# Fitting a Helical Minibinder to an AraC Family Regulator

A surface that mixes positive charges, exposed rings and small polar groups poses several chemical problems at once. A binder must cover the nonpolar patches, accommodate the charges and replace the hydrogen bonds that polar groups lose when water is displaced. Here that surface belongs to an AraC family transcriptional regulator from Bacillales, and the binder is a three-helix protein of 63 residues.

Target sequence: MNEDAIFKSVYETILSRDTRHDGQYYVGITSTGIFCRPSCRSRTPKPENVRVYDSIEGALAAGFRPCKRCKPENPSPHGPDAELAETVLGLIRTRYGENLTLHGLASELNMSPYHLQRTFKRTTGISPSRQLLLTRMEEAKRRLSRSEQAIGEIAAAVGFRSASHFSAAFQKAAGCTPNEYREQNARNS

Starting binder sequence: GPSEEAKKAIAEFESLKDALEDADSEKEFNQIKAQFKEFFKKEKNIDYELYKLLKDIYVNMMQ

In silico complex, binder last:
């Protein structure tokens, strides 16, 4: 979309309070010096007072401050960014055992790797890589407490190519070794 | 324990990892990815066991 088309689309969502642009675009209001979500219910600015930005950083650099009512600097619970985050979370939950890469996911989702990472992190608070690691560690804990599967087999099953890397990541996440975790927790199942 | 060279390499790797996740532009993101390539070229020649571990960590990152 060219700039005129983007402006018209965003302005339409201001009038309709539609959330489809929340988290992707930001509305600077020249008469007040604030920037809002496109769907902000507190504002209905005239078109001539509206400036559209594709980032919080752009709105801040232009001298706008965030609206205290809609809090546009916070992750949006709605719109395409929230839908993307749910999609990526779902892919991680089902495919954590695979060699998931940012490039691969980005290709599947028709996005650049940079935009996928940035959007996901802004929406969820952590990177896709961090979320994958956390998911793998939780599954490792589950297998350690609910099975007699060898430590090396658990490492492979949750997506690690190296048992030494798995053990280091597990110690950082759980505060103990995989064997210590199993000894402390196997009786819980 | 690990040598001073190993400690420096680990710190540099962690710095690159944080920078990649915090990149503010596509140019910066791609530049940091190129810096990982140069990092691994250097470390391959110094300590193979460390290189192998850090490479495995890097591959397991979604990058």
């Amino acid at each position: 979309m060219n700039e005129d088309a983007i402006f018209k689309s965003v302005y339409e969502t201001i009038l309709s309070r539609d959330t489809r642009h929340d988290g992707q675009y930001y509305v600077g209001i020249t008469s007040t010096g604030i920037f809002c979500r496109p769907s902000c219910r507190s504002r209905t600015p005239k078109p001539e007072n509206v400036r559209v930005y594709d980032s919080i950083e752009g709105a801040l650099a232009a001298g706008f401050r965030p609206c205290k009512r809609c809090k546009p600097e916070n992750p949006s619970p709605h719109g395409p960014d929230a839908e993307l985050a749910e999609t990526v979370l779902g892919l991680i939950r089902t495919r954590y055992g695979e060699n998931l890469t940012l490039h691969g996911l980005a290709s599947e989702l028709n996005m650049s790797p940079y935009h996928l990472q940035r959007t996901f992190k802004r929406t969820t608070g952590i990177s896709p890589s961090r979320q994958l690691l956390l998911t793998r560690m939780e599954e490792a804990k589950r297998r350690l407490s609910r099975s007699e599967q060898a430590i090396g087999e658990i490492a492979a099953a949750v997506g690690f190519r190296s048992a030494s890397h798995f053990s280091a990541a597990f110690q950082k996440a759980a505060g103990c070794t995989p064997n210590e975790y199993r000894e402390q927790n196997a009786r819980n199942s | 324990g690990p040598s001073e060279e190993a400690k420096k390499a680990i710190a540099e790797f962690e710095s690159l990892k944080d920078a990649l996740e915090d990149a503010d532009s596509e140019k910066e993101f791609n530049q940091i990815k190129a810096q990982f390539k140069e990092f691994f070229k250097k470390e391959k020649n110094i300590d193979y066991e460390l290189y192998k571990l850090l490479k495995d960590i890097y591959v397991n990152m979604m990058q």

All structures and binding effects described here are computed, and none has been tested by experiment.

In the starting model, binder helix 1 and the following loop meet target Y114, Q117, R118, K121 and S127. Helix 2 lies against target L102, P113 and Y114, helix 3 passes over target H165, and the binder's tail runs alongside target T101 to H103. Each candidate is made from the running best, which at first is the starting design.

## Candidate 1: E21Q

Binder E21, in helix 1, rests against target S127 and hydrogen bonds to it, while its backbone bonds to target K121. Variant E21Q is predicted to behave as a severely compromised binder.

The model finds no reliable placement for it, and the starting design stays. Glutamine keeps the size of glutamate and can still hydrogen bond, so the likely cause is the loss of negative charge beside a basic stretch of the target.

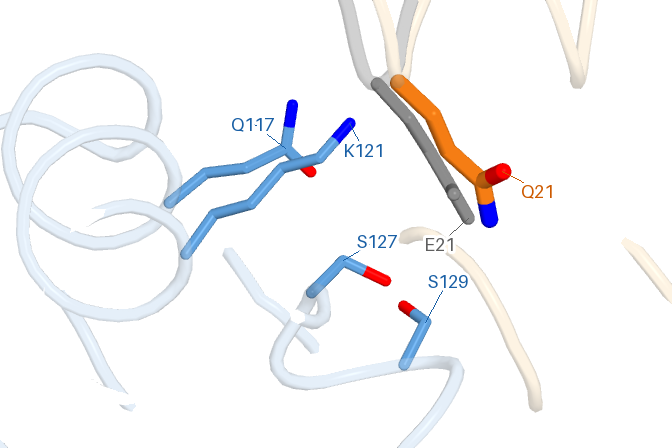
E21Q is shown with the old side chain in gray, the new one in orange, and target Q117, K121, S127 and S129 in blue. Throughout, dashed lines are the polar contacts of just the one model drawn; the text counts only contacts that most of the models share.

## Candidate 2: D56E

Binder D56, in helix 3, only grazes target R161, S162 and H165. With D56E in place, predicted binding is weaker than for the running best.

The mutation keeps the charge and adds a methylene group. Because the resulting pose is uncertain, contacts cannot explain why the extra reach is unhelpful here. D56 is retained.

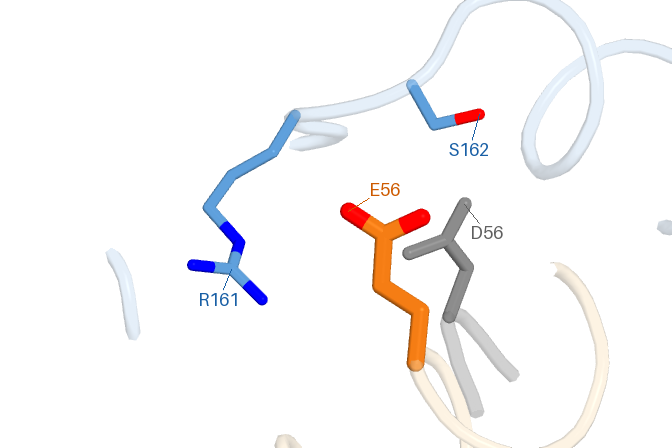
D56E is shown with target R161 and S162.

## Candidate 3: N60S

Binder N60 lies late in helix 3, against target H165. Following N60S, modeled binding is enhanced, and this candidate becomes the running best.

S60 merely brushes target L100, T101 and H165, but its neighbors change. Binder D56 gains a hydrogen bond to target S162, and binder M61 pairs its backbone with that of target L102. Binder Q63 trades a backbone bond with target H103 for one with T101. The smaller side chain probably lets the helix end and tail settle more favorably.

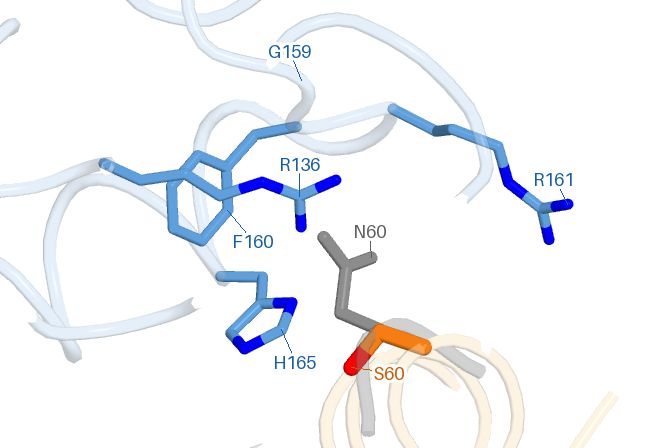
N60S is shown with target R136, G159, F160, R161 and H165.

## Candidate 4: F29I

Binder F29 projects from helix 2 onto a nonpolar patch formed by target L102, P113 and Y114. The predicted affinity conferred by F29I falls far below that of the running best.

No dependable pose emerges, and F29 stays. Isoleucine is hydrophobic, but it is shorter and branches near the backbone, so it probably cannot cover the patch as a flat ring does.

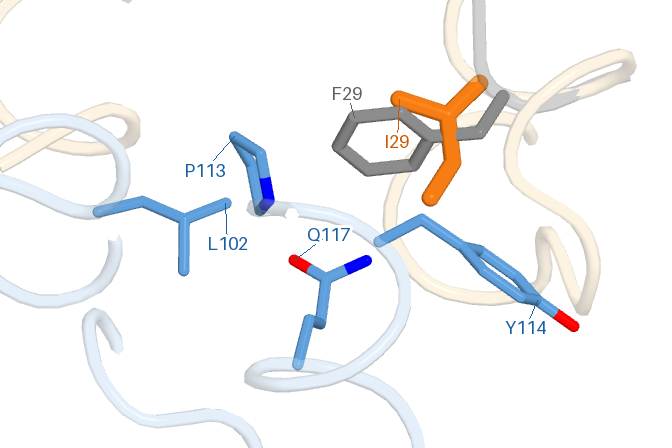
F29I is laid onto the earlier design's pose beside target L102, P113, Y114 and Q117.

## Candidate 5: F29R

F29R puts a long, positively charged side chain in place of the binder ring that touches target L102, P113 and Y114. This variant is computed to be a much poorer binder than the running best.

Its placement is unresolved, and it is set aside. Arginine has reach and a planar tip, but burying its charge against leucine and proline would be expected to carry a large desolvation cost.

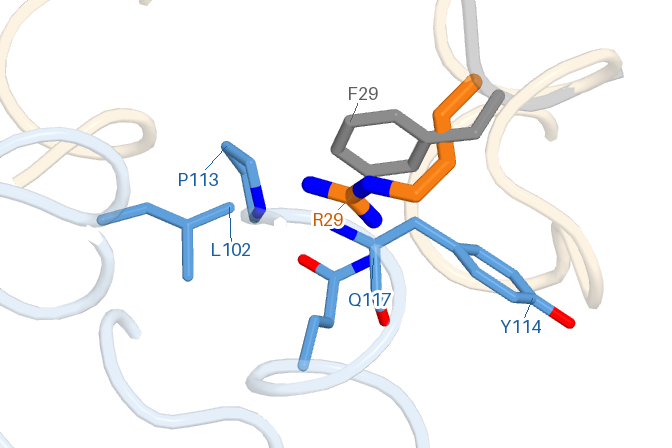
F29R is superimposed on the earlier design's pose with target L102, P113, Y114 and Q117.

## Candidate 6: F29V

F29V offers a small nonpolar side chain where binder F29 meets target L102, P113 and Y114. With valine in place, modeled binding is far weaker than for the running best.

Again the model cannot place the binder with confidence, and F29 is kept. Taken with isoleucine and arginine, this suggests that neither hydrophobicity nor length is sufficient, and that the patch favors a broad, uncharged ring.

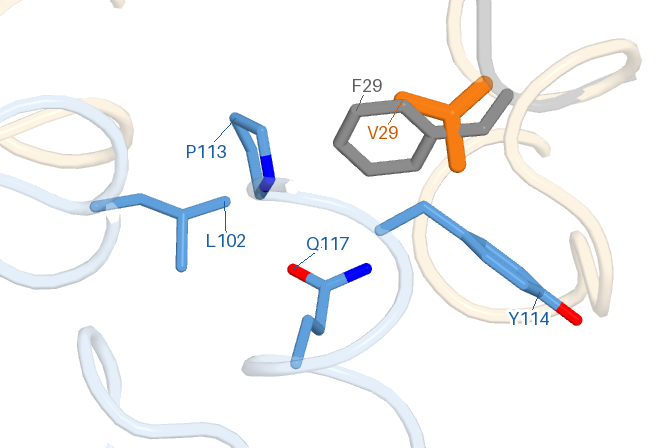
F29V is overlaid on the earlier design's pose near target L102, P113, Y114 and Q117.

## Candidate 7: D22Y

Binder D22, at the end of helix 1, forms a salt bridge with target K121. Following D22Y, predicted binding is sharply reduced.

There is no trustworthy pose from which to read new contacts. Tyrosine cannot supply the ion pair, and its bulk may also crowd the junction between helix and loop. The aspartate remains.

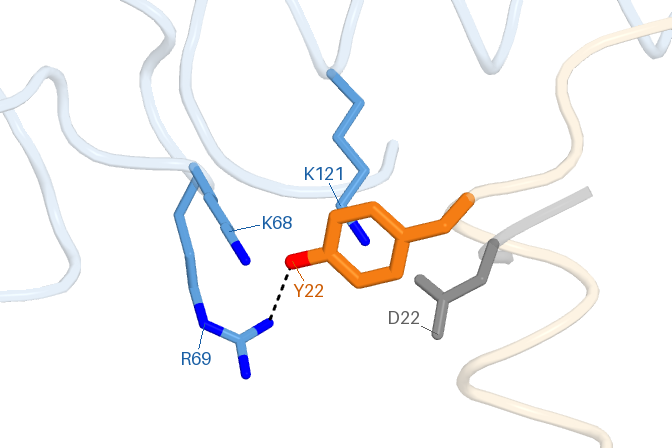
D22Y is shown with target K68, R69 and K121.

## Candidate 8: A23M

Binder A23, in the loop after helix 1, makes only glancing contact with target Y114 and R118. The computed affinity conferred by A23M trails that of the running best.

M23 does lie against target Y114, but the binder shifts. The backbones of binder D24 and S25 lose their hydrogen bonds to Y114, the backbone of binder E21 switches from target K121 to Q117, and binder F29 gains contact with target H103. The added packing apparently fails to repay the disturbance to the loop, so A23 stays.

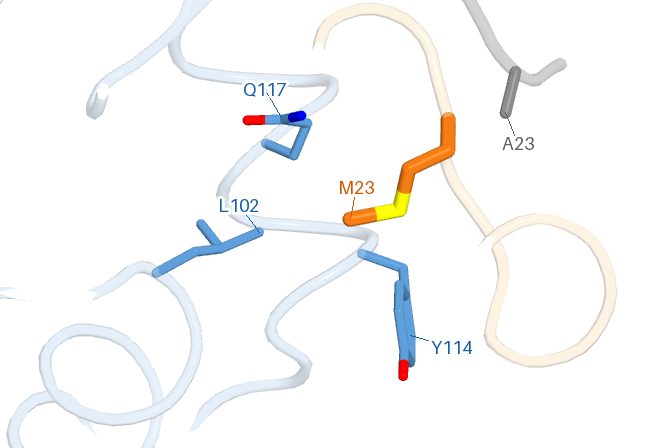
A23M is shown with target L102, Y114 and Q117.

## Candidate 9: E21Q

E21Q now appears in the design carrying N60S, where binder E21 still bonds to target S127 and, through its backbone, to K121. The variant is predicted to behave as a greatly weakened binder.

As before, it has no reliable pose and is dropped. The change in helix 3 evidently does not relieve the apparent need for an acid in helix 1.

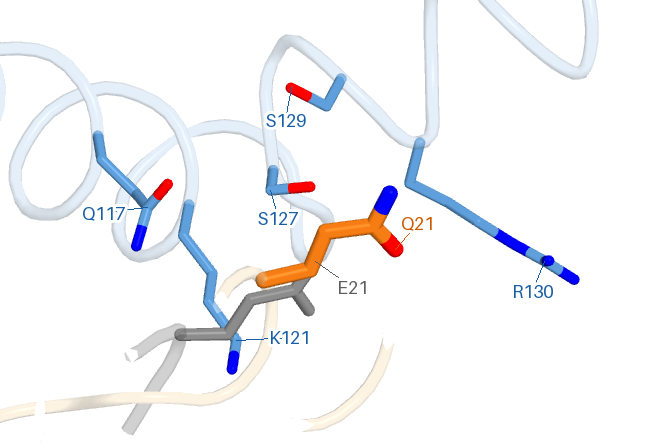
E21Q is shown with target Q117, K121, S127, S129 and R130.

## Candidate 10: L53T+D56M

In binder helix 3, L53 leans on target H165 and D56 hydrogen bonds to target S162. With L53T+D56M in place, binding is expected to be much weaker than for the running best.

The model gives no convincing arrangement, and neither mutation is kept. Threonine offers less nonpolar surface and suits a helix less well than leucine, while methionine lacks the carboxylate of aspartate. Either change, or both, could be responsible.

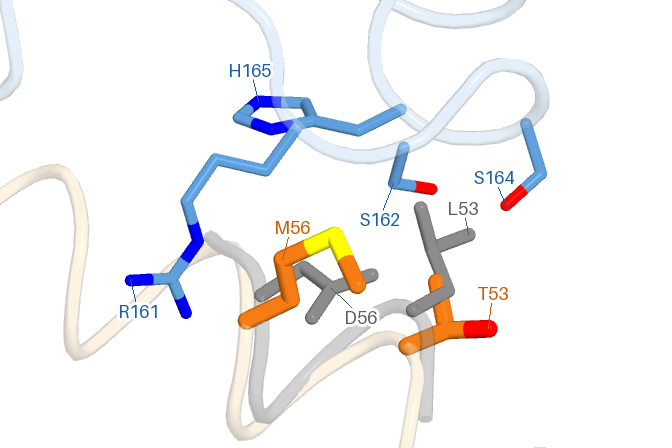
L53T+D56M is laid onto the earlier design's pose with target R161, S162, S164 and H165.

## Candidate 11: L53Y+D56T

This pair puts a ring at binder L53, which touches target H165, and a short alcohol at binder D56, which bonds to target S162. Following L53Y+D56T, computed binding is reduced.

Y53 still contacts H165, but T56 finds no steady partner. Farther along, the backbone bonds from binder M61 to target L102 and from binder Q63 to target T101 disappear. Losing the S162 bond may loosen this whole end of the binder, although the two mutations cannot be judged separately. The running best is unchanged.

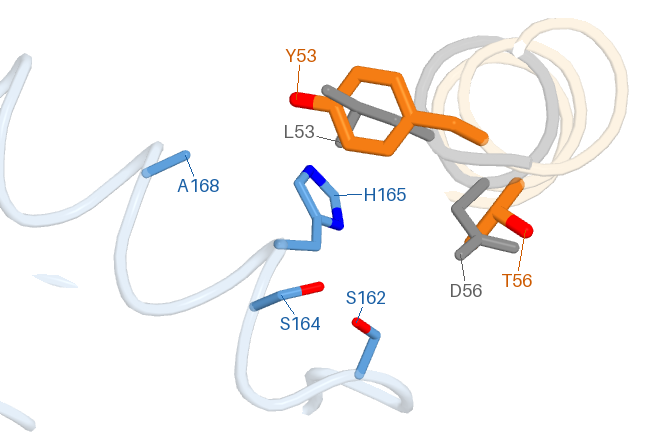
L53Y+D56T is shown with target S162, S164, H165 and A168.

## Candidate 12: Q63N

Q63, the binder's terminal residue, hydrogen bonds through its backbone to target T101. The predicted affinity conferred by Q63N exceeds that of the running best.

N63 makes the same bond with a shorter amide side chain, so the contacts do not explain the gain. Q63N is carried forward with N60S.

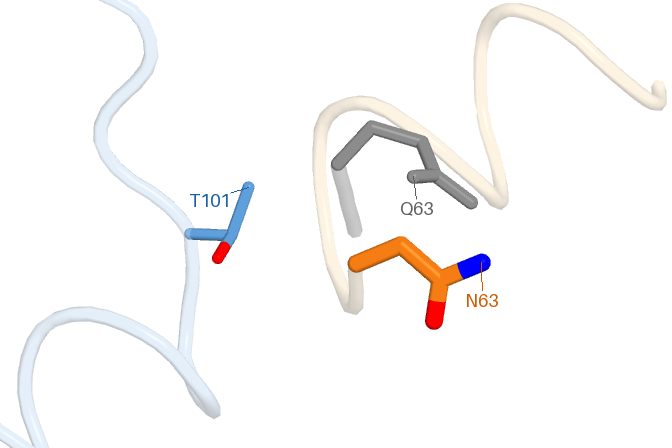
Q63N is shown with target T101.

## Candidate 13: P2L+D56E

Binder P2, in the N-terminal loop, has no lasting contact with the target, while binder D56 bonds to target S162. Variant P2L+D56E behaves in the model as an improved binder, and both mutations join the running best.

L2 likewise finds no steady partner. E56 keeps the S162 bond and also lies against target H165. Binder M61 gains contact with target S129, while binder L53 loses contact with target A168.

D56E alone was unfavorable in the starting design. The intervening mutations, particularly N60S one helical turn away, may have made room for the longer acid, but P2L could also contribute, and neither can be given sole credit.

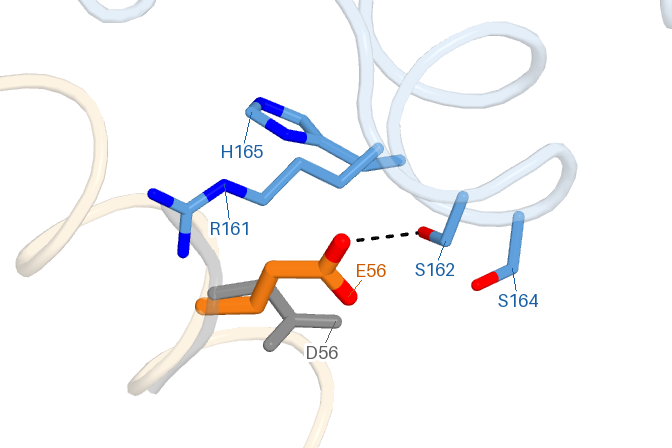
D56E is shown with target R161, S162, S164 and H165.

## Candidate 14: E56Q+I57Y

Binder E56 and I57 both rest against target H165, and E56 also bonds to target S162. With E56Q+I57Y in place, predicted binding is far weaker than for the running best.

The pose becomes uncertain, and the pair is discarded. Glutamine removes a negative charge near target R161, and tyrosine may overcrowd the space beside H165. Their separate effects are unknown.

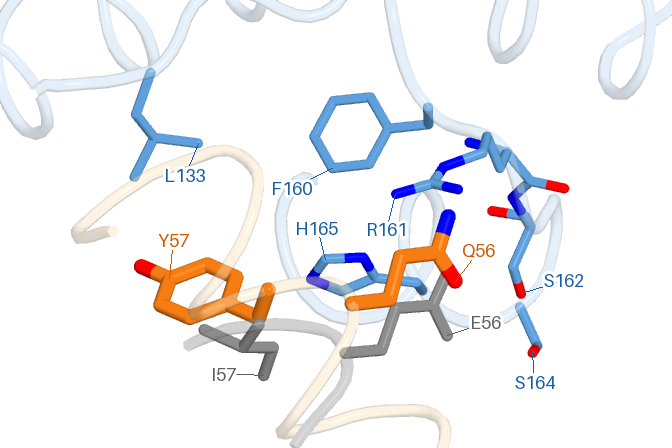
E56Q+I57Y is shown with target L133, F160, R161, S162, S164 and H165.

## Candidate 15: E21Q

In the current running best, binder E21 keeps its contacts with target K121 and S127 and also lies against target R130, forming a salt bridge. Following E21Q, modeled binding is greatly reduced.

No reliable pose results, and E21 stays. A neutral amide cannot form the R130 salt bridge, but the same mutation was also costly in designs without that bridge. A broader need for negative charge here fits all three results better.

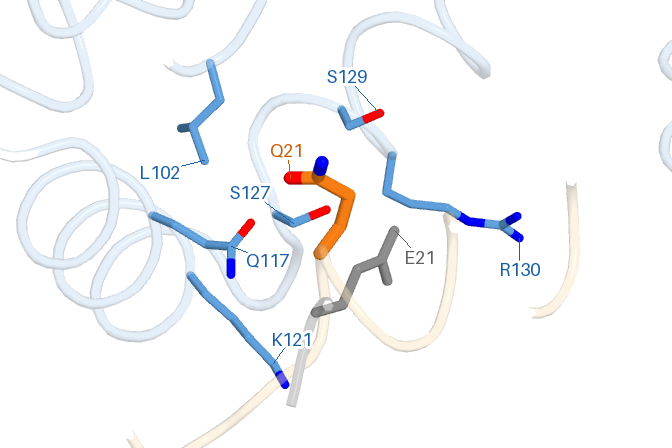
E21Q is shown with target L102, Q117, K121, S127, S129 and R130.

## Candidate 16: K33E

Binder K33, in helix 2, hydrogen bonds to target H103. The computed affinity conferred by K33E surpasses that of the running best, and the mutation is kept.

E33 also bonds to H103, which is plausible because histidine can either donate or accept a hydrogen bond. Meanwhile, binder D18 and E21 lose their salt bridges to target R130, and E21 no longer lies against it. The contacts alone therefore do not explain the gain, though an acid may suit this generally basic site better than lysine does.

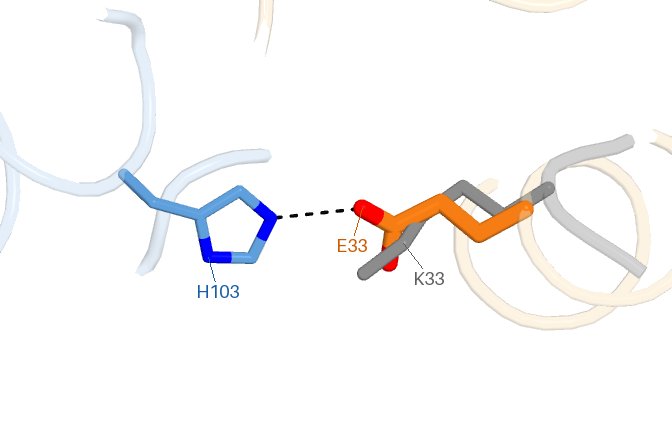
K33E is shown with target H103.

## The design carrying P2L+K33E+D56E+N60S+Q63N

Candidate 16 is the best design overall. Its interface is modeled with confidence, and it is predicted to bind far better than the starting design.

Final binder sequence: GLSEEAKKAIAEFESLKDALEDADSEKEFNQIEAQFKEFFKKEKNIDYELYKLLKEIYVSMMN

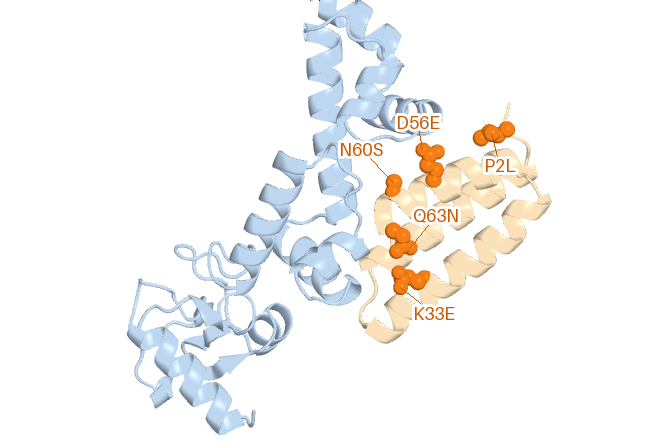
The whole final complex is shown with the target in pale blue, the binder in pale orange, and the side chains that differ from the start as orange spheres.

## What this target wants from a binder

The predictions favor acids facing the target's basic helix: binder E21 beside target S127, D22 paired with target K121, and D24, never varied here, paired with target R118. They favor phenylalanine at binder position 29 over target L102, P113 and Y114, and glutamate over lysine at position 33, opposite target H103. A small alanine at position 23 appears to preserve the loop's backbone bonds to target Y114.

Along helix 3, the favored arrangement places binder L53, E56 and I57 around target H165, with the acid bonded to target S162 and a small serine at position 60. The preference for glutamate over aspartate at position 56 appears only in the company of other mutations. Near the chain end, the backbones of binder M61 and M62 bond to target T101 through H103, and asparagine is preferred at position 63 for reasons the contacts leave unclear.

The predictions argue against removing the charge of binder E21 or D22, replacing the ring of F29 with a branched or basic side chain, enlarging A23, and making paired changes in helix 3 that remove the acid at position 56.